Reading a nanobody interface on an ArsR/SmtB family transcription factor, one mutant at a time

The residue that stands out at this site is a tyrosine on the target, sitting where a helix runs into a glycine-proline-methionine loop. It offers a binder an aromatic ring to pack against and a polar hydroxyl to hydrogen bond with, and all three CDRs of the starting nanobody touch it. The target is an ArsR/SmtB family transcription factor from Microbacteriaceae, possibly just one domain of it. Nothing here was tested in the lab: the structures and the binding effects are all model predictions.

Target sequence: MERSILVDSTATPAITPEDADVARAVRVLALLAEPTRFRIILATQYGPMSVNHLADIVERSPAAVSQHLAKLRAAGLVRRESHGNQAFYSAVDEHAIAIAHAVAMQAEHHADGTSSQHHAGENPT
Starting nanobody: QVQLVESGGGSVQAGGSLRLSCAASGNTSSIEVMGWFRQGPGKEREGVASIIRIAGLKYYTDSVKGRFTISQDNAKNTIYLQMNSLKPEDTAMYFCAGAPPGSGPLDIPESYAYWGRGTQVTVSS

Co-folded model of the target and the binder:
Amino acid sequence: MERSILVDSTATPAITPEDADVARAVRVLALLAEPTRFRIILATQYGPMSVNHLADIVERSPAAVSQHLAKLRAAGLVRRESHGNQAFYSAVDEHAIAIAHAVAMQAEHHADGTSSQHHAGENPT
Amino acid sequence: QVQLVESGGGSVQAGGSLRLSCAASGNTSSIEVMGWFRQGPGKEREGVASIIRIAGLKYYTDSVKGRFTISQDNAKNTIYLQMNSLKPEDTAMYFCAGAPPGSGPLDIPESYAYWGRGTQVTVSS
């Protein structure tokens, strides 16, 4: 069936289901585009972890980690559990974890290529 | 189908240093975490240090922070434990362990699917 619906230039911009999906995807990427939150996602797949435990792993203050965890939790990327008087966090979004892994692998491959840049001296004959 | 082989154990005087190695072989692509555990005489096995390989994120138990350093050589599928300022209470059998992604808390033996046979470290006063 030929798609004949023309763009209605007078309509209020409606977010199609596909546009809303893209917006959600971009928001996840924006959250992961911060080095500490990136590391927190990778670490919390081995959760549950306390804020102090995560602070040690990602080498930041507990206060900074708490702020990042609040953003990740609000986006549904980690869940918070209480055990006694402490809060513990686990990564709960398998797709966000998979993205973080893929980007980390891509970055590792790119750095390897960059680290071999020094090499001017190839003179076979 | 994964083998972990520790080496580098031995005897040393208090204040000395040792470097342990753990080489992984077989289906090593499934291992995301590697780490070191130890078991002293009459004690339960406890976590010492772990590394999340993809991003080089490191965890240490409190009693070894500042003295021990975990590291990795991805080309050789090997992790190391540099142990400095050794104390008699560090005397133990040291085990290398490995786990797939999302296996569980890093300091809990039950999180790890693969284990080496161990290497003895003895620290004399």

Numbering simply counts along each chain, so it won't match the usual antibody schemes. The tyrosine is target Tyr46. In the starting model, the binder's Val33 (CDR1), Ile52 (CDR2) and Leu106 (CDR3) pack against it. Further along CDR2, Ile54 reaches target Leu42, His101, Ala104 and Met105, Leu57 covers Arg39 and Ile57, and Tyr59 sits on His53 and Ile57. Framework Lys65 forms a salt bridge with target Asp56. Each mutant below is compared with the working design at that point.

The first mutant combines two CDR1 replacements, Glu32 to Trp and Val33 to Ile. For the binder in complex with the target, this pair is predicted to be a strongly affinity-reducing change, so the working design stays as it was. Glu32 makes only light contact with target Tyr46 and His101. Trp32 packs on Leu42 and His101 and hydrogen bonds to His101, while Ile33 still packs on Tyr46. However, the binder's Ile54 loses Leu42. Perhaps the bulky indole takes space that Ile54 was using.

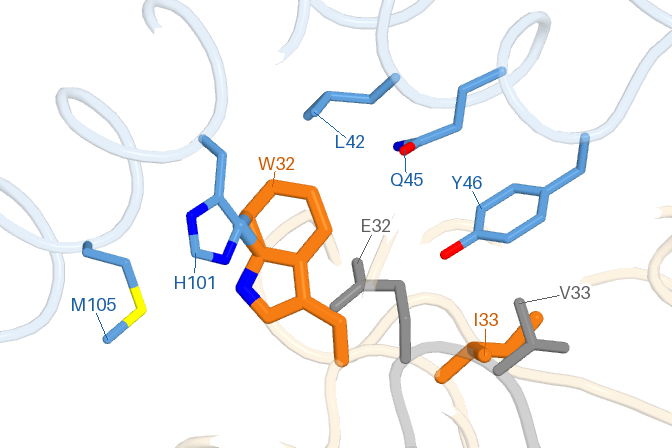
Close-up of Glu32 to Trp and Val33 to Ile near target Leu42, Tyr46 and His101, with the old side chains gray, the new ones orange and the target residues blue. The close-ups each come from a single predicted structure, whose polar contacts are dashed; the text goes by what most predictions agree on, which may be fewer bonds.

Next come Glu32 to Asp in CDR1 and Tyr59 to Arg in CDR2. Applied to the working design, the pair is predicted to be binding-neutral, and it is not carried forward. Asp32 gains a hydrogen bond to target Tyr46. Arg59 keeps Tyr59's packing on His53 and Ile57 and adds a hydrogen bond to His53. The new polar contacts bring no predicted gain, possibly because burying charged groups costs them water.

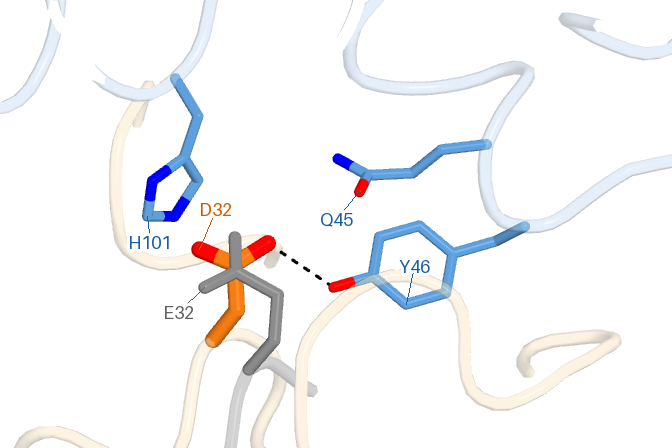
Close-up of Glu32 to Asp beside target Gln45, Tyr46 and His101.

The next mutant changes CDR2 twice, Ile52 to Leu and Tyr59 to His. Against the working design, it loses heavily on predicted affinity and is dropped. Ile52 packs on target Ala43 and Tyr46, but Leu52 keeps only Tyr46. His59 holds the same two neighbors as Tyr59, His53 and Ile57, and Ile54 again loses Leu42. A plausible reading is that the differently branched leucine fits this tight spot less well, though His59 may share the blame.

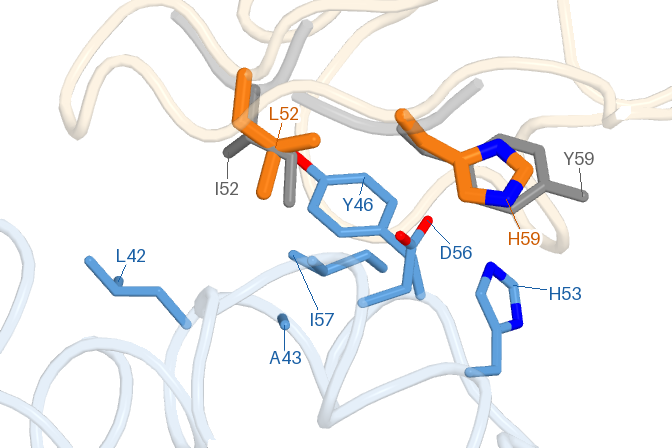
Close-up of Ile52 to Leu and Tyr59 to His near target Ala43, Tyr46, His53 and Ile57.

Leu57 to Gln in CDR2 is then paired with Pro105 to Ile in CDR3. For the complex, this is predicted to be a strongly affinity-reducing change, and the working design stands. Leu57 packs on target Arg39 and Ile57, while Pro105 lightly touches Tyr46, Gly47 and Pro48. The model can't place the mutant reliably, so there are no new contacts to read. Putting a polar amide where a greasy side chain met Ile57 is a likely part of the problem.

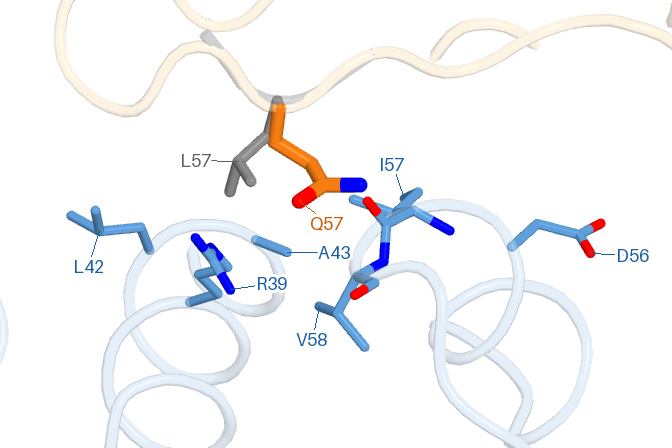
Close-up of Leu57 to Gln, laid onto the earlier design's pose, near target Arg39, Ala43 and Ile57.

Two neighbors in CDR3 change next, Gly102 to Ser and Ser103 to Arg. Applied to the working design, they are predicted to disfavor binding, a plain loss rather than a large one, and they are not kept. Gly102 grazes target Gln45 and Tyr46, and Ser102 does the same. Ser103 grazes Tyr46, and Arg103 adds only a light touch on Gln45. The whole binder also shifts. One possibility is that the larger side chains disturb the loop without earning firm contacts.

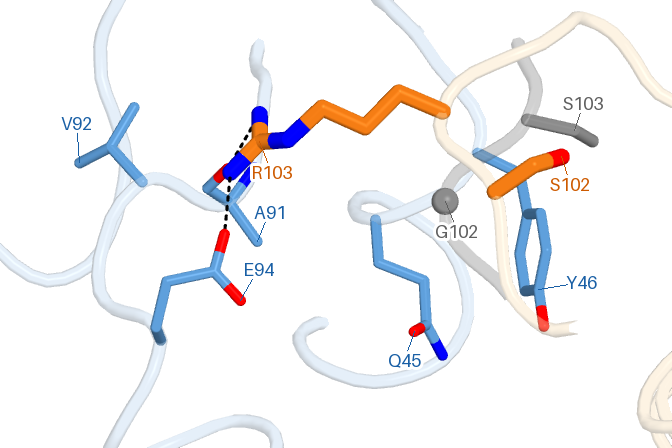
Close-up of Gly102 to Ser and Ser103 to Arg near target Gln45 and Tyr46.

Ile52 to Arg in CDR2 now comes with Pro105 to Trp in CDR3. Against the working design, the mutant loses by a wide margin on predicted affinity, and nothing changes hands. Ile52 had its packing on target Ala43 and Tyr46, and Pro105 its light contact with Tyr46, Gly47 and Pro48. No trustworthy placement comes back for the mutant. A long charged side chain is a poor replacement for isoleucine against Ala43, which may account for some of the loss.

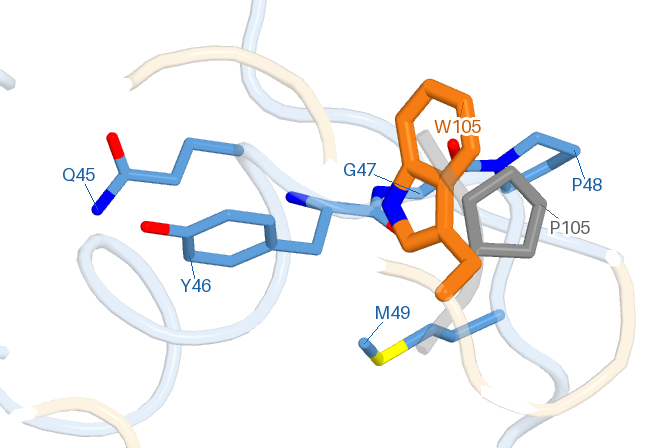
Close-up of Pro105 to Trp, laid onto the earlier design's pose, near target Tyr46, Gly47 and Pro48.

Glu32 to Asp returns, this time with Gly104 to Gln in CDR3. For the complex, the pair is predicted to be a strongly affinity-reducing change, and the working design remains in place. Gly104 only brushes target Tyr46 and Gly47, and the mutant's own pose is too uncertain to interpret. Since Asp32 was also part of a neutral pair, Gln104 is the likelier source of trouble, perhaps because a glycine there gives the loop freedom or room.

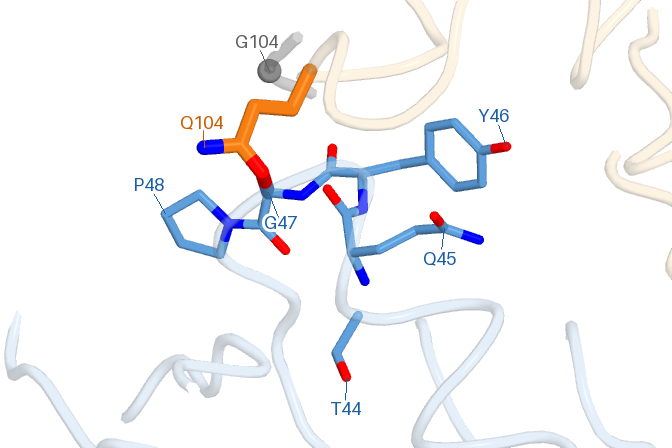
Close-up of Gly104 to Gln near target Gln45, Tyr46 and Gly47.

Two CDR2 residues are replaced next, Leu57 to Val and Tyr59 to Leu. Applied to the working design, they are predicted to disfavor binding strongly, and they are set aside. Val57 still packs on target Arg39 and Ile57. Leu59 keeps Ile57 but loses the His53 contact that Tyr59 had. Less hydrophobic coverage along this edge is a reasonable guess, though the pair can't be split.

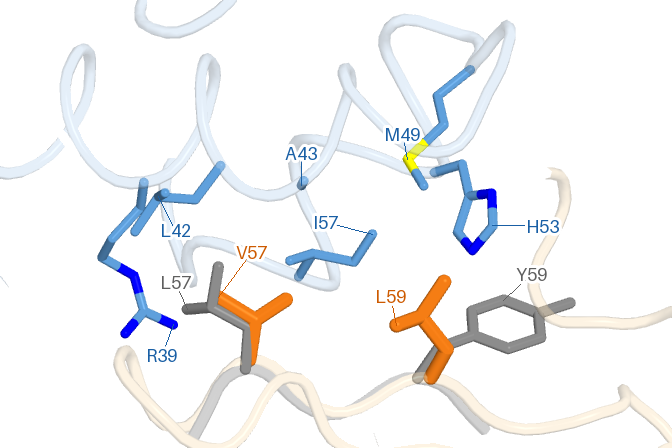
Close-up of Leu57 to Val and Tyr59 to Leu near target Arg39, His53 and Ile57.

Glu32 to Ser in CDR1 is joined by Leu106 to Ala in CDR3. Against the working design, this mutant loses badly on predicted affinity, so it goes no further. Leu106 packs on target Tyr46 and Met49, whereas Glu32 has only light contacts. The mutant's placement is unreliable. Alanine is probably too short to replace the leucine's hydrophobic contact.

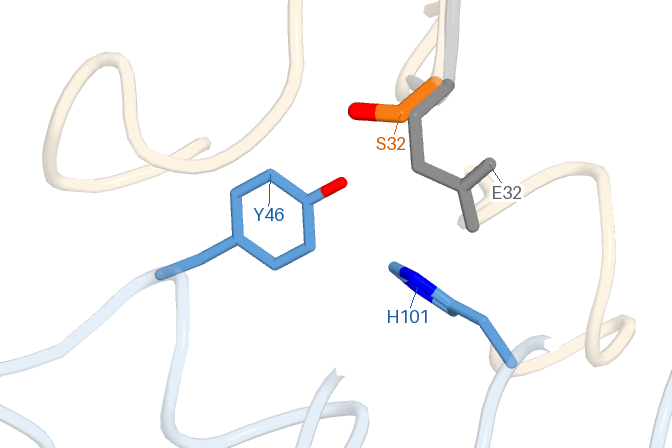
Close-up of Glu32 to Ser, laid onto the earlier design's pose, near target Tyr46 and His101.

Ile52 to Leu appears again, now with Gly102 to Leu in CDR3. For the complex, this is predicted to be a strongly affinity-reducing change, and the working design is untouched. Ile52's packing on target Ala43 and Tyr46 and Gly102's light touch on Gln45 and Tyr46 can't be compared with anything, because the mutant has no dependable pose. Leu52 has now been in two heavily losing pairs, which makes it suspect without proving the case.

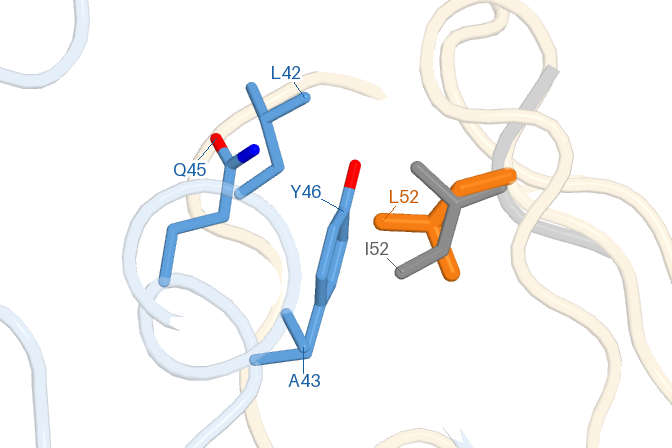
Close-up of Ile52 to Leu, laid onto the earlier design's pose, near target Ala43 and Tyr46.

Two neighbors in CDR1 change together, Glu32 to Asp and Val33 to Ala. Applied to the working design, they are predicted to favor binding, and both are carried forward. Asp32 trades Glu32's light contacts for a hydrogen bond to target Tyr46, and the small Ala33 still packs on that same tyrosine. Perhaps the smaller pair lets CDR1 settle more comfortably against the ring, but the credit can't be divided.

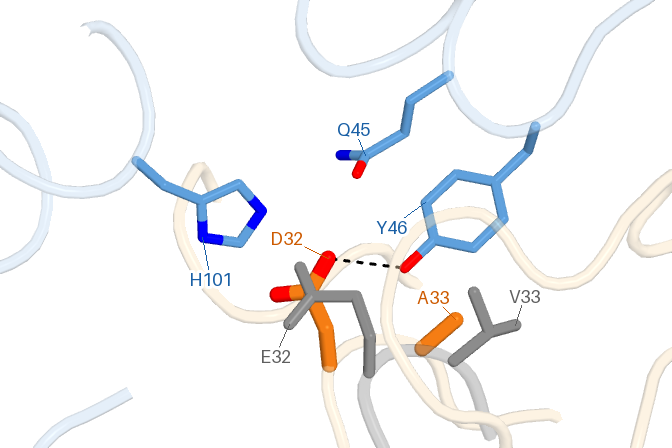
Close-up of Glu32 to Asp and Val33 to Ala near target Gln45, Tyr46 and His101.

From this new working design, Ser29 in CDR1 becomes Phe and Gly56 in CDR2 becomes Asp. Against the working design, the mutant ties on predicted affinity and isn't adopted. Neither position has a steady contact with the target before or after the change, which fits the lack of effect.

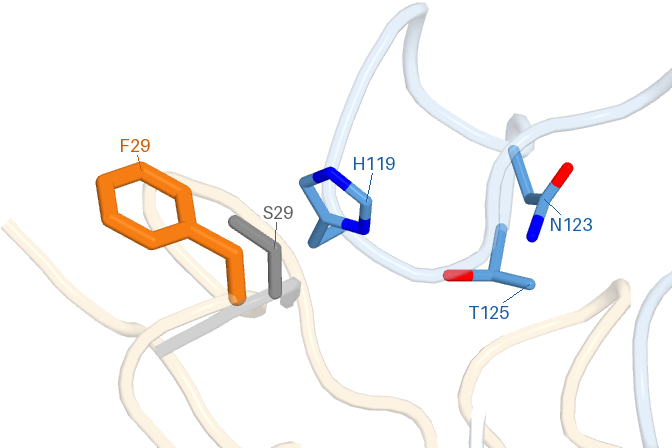
Close-up of Ser29 to Phe near target His119, Asn123 and Thr125.

CDR3 then takes Pro105 to Leu and Leu106 to Tyr. For the complex, this is predicted to be a strongly affinity-reducing change, and the working design holds. Pro105 lightly touches target Tyr46, Gly47 and Pro48, and Leu106 packs on Tyr46. The mutant can't be placed with confidence. The bulkier, more polar tyrosine may not fit where leucine did, but Leu105 could matter as much.

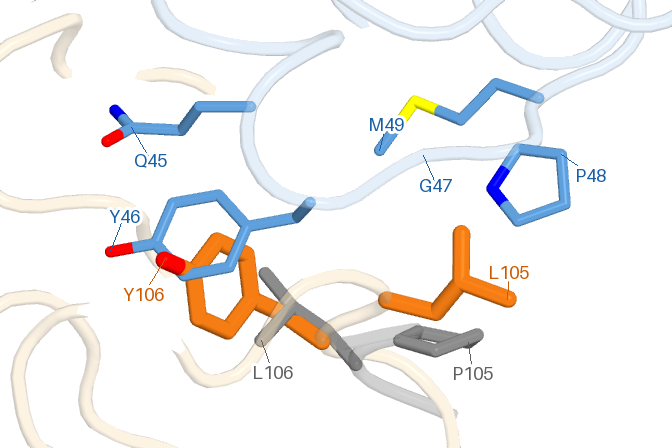
Close-up of Pro105 to Leu and Leu106 to Tyr, laid onto the earlier design's pose, near target Tyr46, Gly47, Pro48 and Met49.

Leu57 to Phe in CDR2 is tried with Ser103 to Gly in CDR3. Applied to the working design, the pair is predicted to disfavor binding strongly, and it is left out. Leu57 now packs on target Arg39, Ala43 and Ile57, while Ser103 only grazes Tyr46. The mutant's pose is unreliable. Phenylalanine is hydrophobic too, so size or shape is the more likely objection if position 57 is at fault.

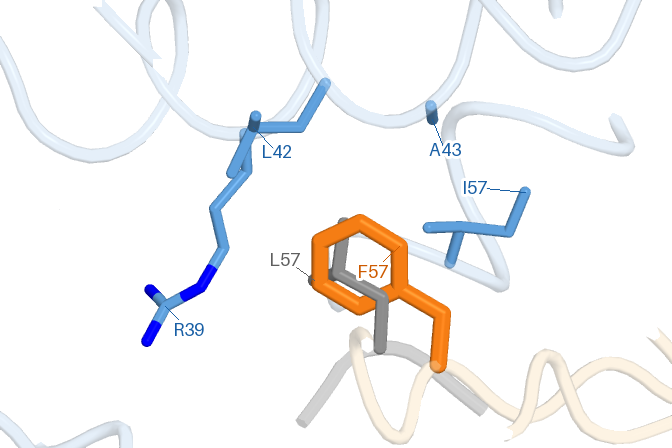
Close-up of Leu57 to Phe near target Arg39, Ala43 and Ile57.

Ala55 to Met in CDR2 is combined with Pro101 to Arg in CDR3. Against the working design, the mutant wins on predicted affinity, and both replacements stay. Ala55 barely reached target Leu42. Met55 packs on Phe38, Leu42, Ala104 and Glu108, and its backbone hydrogen bonds to Glu108. Pro101 packed on target His101; Arg101 keeps that, adds Gln45 and hydrogen bonds to His101. Pro105 also packs more firmly on Gly47 and Pro48. A long, flexible hydrophobic side chain plausibly suits the groove by Leu42, though Arg101 may contribute as well.

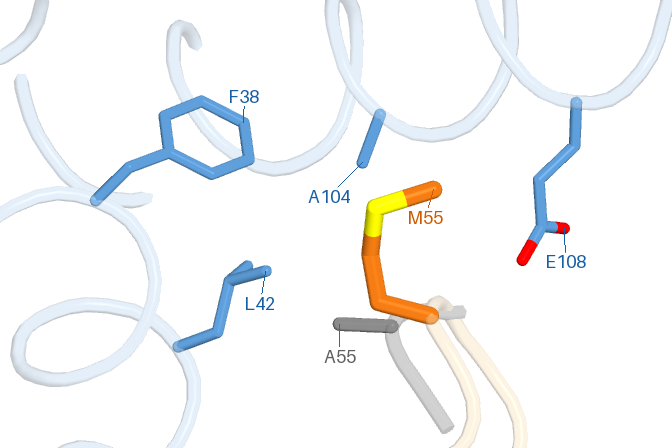
Close-up of Ala55 to Met near target Phe38, Leu42, Ala104 and Glu108.

With those in place, Ala33 in CDR1 becomes Leu and Tyr59 in CDR2 becomes Leu. For the complex, the pair is predicted to be an affinity-enhancing change, and it becomes the working design. Leu33 packs on target Tyr46 as Ala33 did, and Leu59 packs on His53 and Ile57 as Tyr59 did. The binder shifts somewhat. The list of contacts is unchanged at both positions, so it doesn't explain the gain; more hydrophobic surface at position 33 is one possibility.

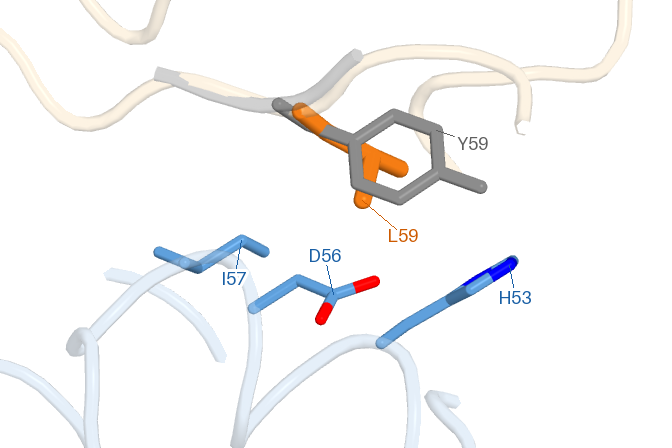
Close-up of Tyr59 to Leu near target His53, Asp56 and Ile57.

Ser29 to Asp in CDR1 now goes with Ile52 to Val in CDR2. Applied to the working design, the pair is predicted to disfavor binding strongly, and it is rejected. Position 29 still has no steady contact. Val52 keeps target Tyr46 but loses Ala43. The binder shifts, and Leu57 gains Leu42 and Ala43 while Leu106 gains Met49. Those gains don't rescue it, and the contacts alone don't account for so large a drop.

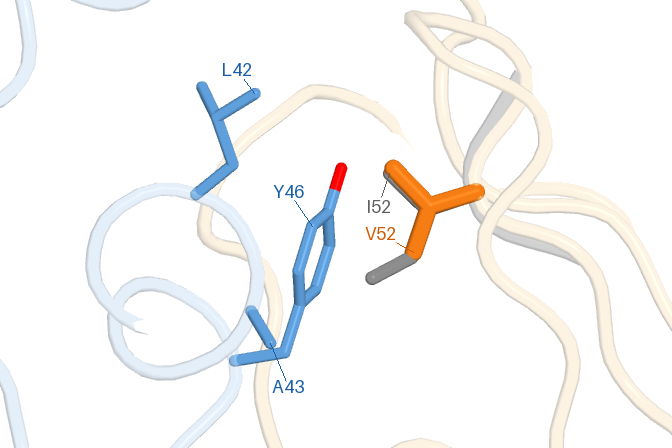
Close-up of Ile52 to Val near target Leu42, Ala43 and Tyr46.

That leaves the design with Asp32, Leu33, Met55, Leu59 and Arg101 as the overall best, predicted to bind far better than the starting nanobody, with a confidently modelled interface.

Final design: QVQLVESGGGSVQAGGSLRLSCAASGNTSSIDLMGWFRQGPGKEREGVASIIRIMGLKLYTDSVKGRFTISQDNAKNTIYLQMNSLKPEDTAMYFCAGAPRGSGPLDIPESYAYWGRGTQVTVSS

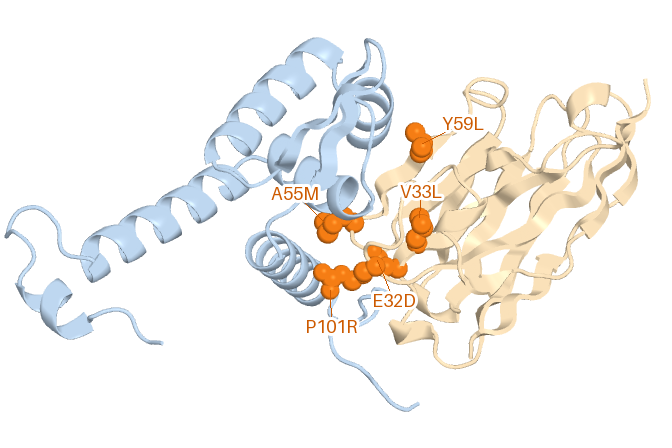
The whole final complex, with the target in pale blue, the binder in pale orange and the side chains that differ from the start shown as orange spheres.

So what does this target want from a binder? The predictions favor a hydrophobic CDR2 laid along its helices, with CDR1 and CDR3 closing around target Tyr46. At position 52, keep isoleucine, which packs on Ala43 and Tyr46: Leu, Arg and Val all came in heavily losing pairs, though never alone. Keep Leu57 over Arg39 and Ile57 too, since Gln, Val and Phe fared just as badly, again always with a partner. Ile54 was never changed, and it covers His101, Ala104 and Met105. At 55, a long hydrophobic side chain such as Met looks well suited to Leu42, Ala104 and Glu108.

Around Tyr46, Asp32 supplies a hydrogen bond, but it appeared in neutral, losing and winning pairs, so its partners matter. Position 33 does well as Ala and then Leu, while Ile lost alongside Trp32, so size alone isn't the rule. Position 59 depends on context: Leu lost alongside Val57 and won later alongside Leu33. In CDR3, the predictions favor keeping Pro105 against Gly47 and Pro48 and Leu106 against Tyr46, and being wary of bulk at glycines 102 and 104. Arg101 is promising near target His101, but it was only tested together with Met55.

For charge, Lys65 pairs well with target Asp56. The binder's own Asp62 sits close to that same aspartate, a like-charge clash that was never addressed, so avoid adding more negative charge there. Position 29, out of steady contact, offers little to gain: Phe was neutral in its pair, and Asp came in a losing one.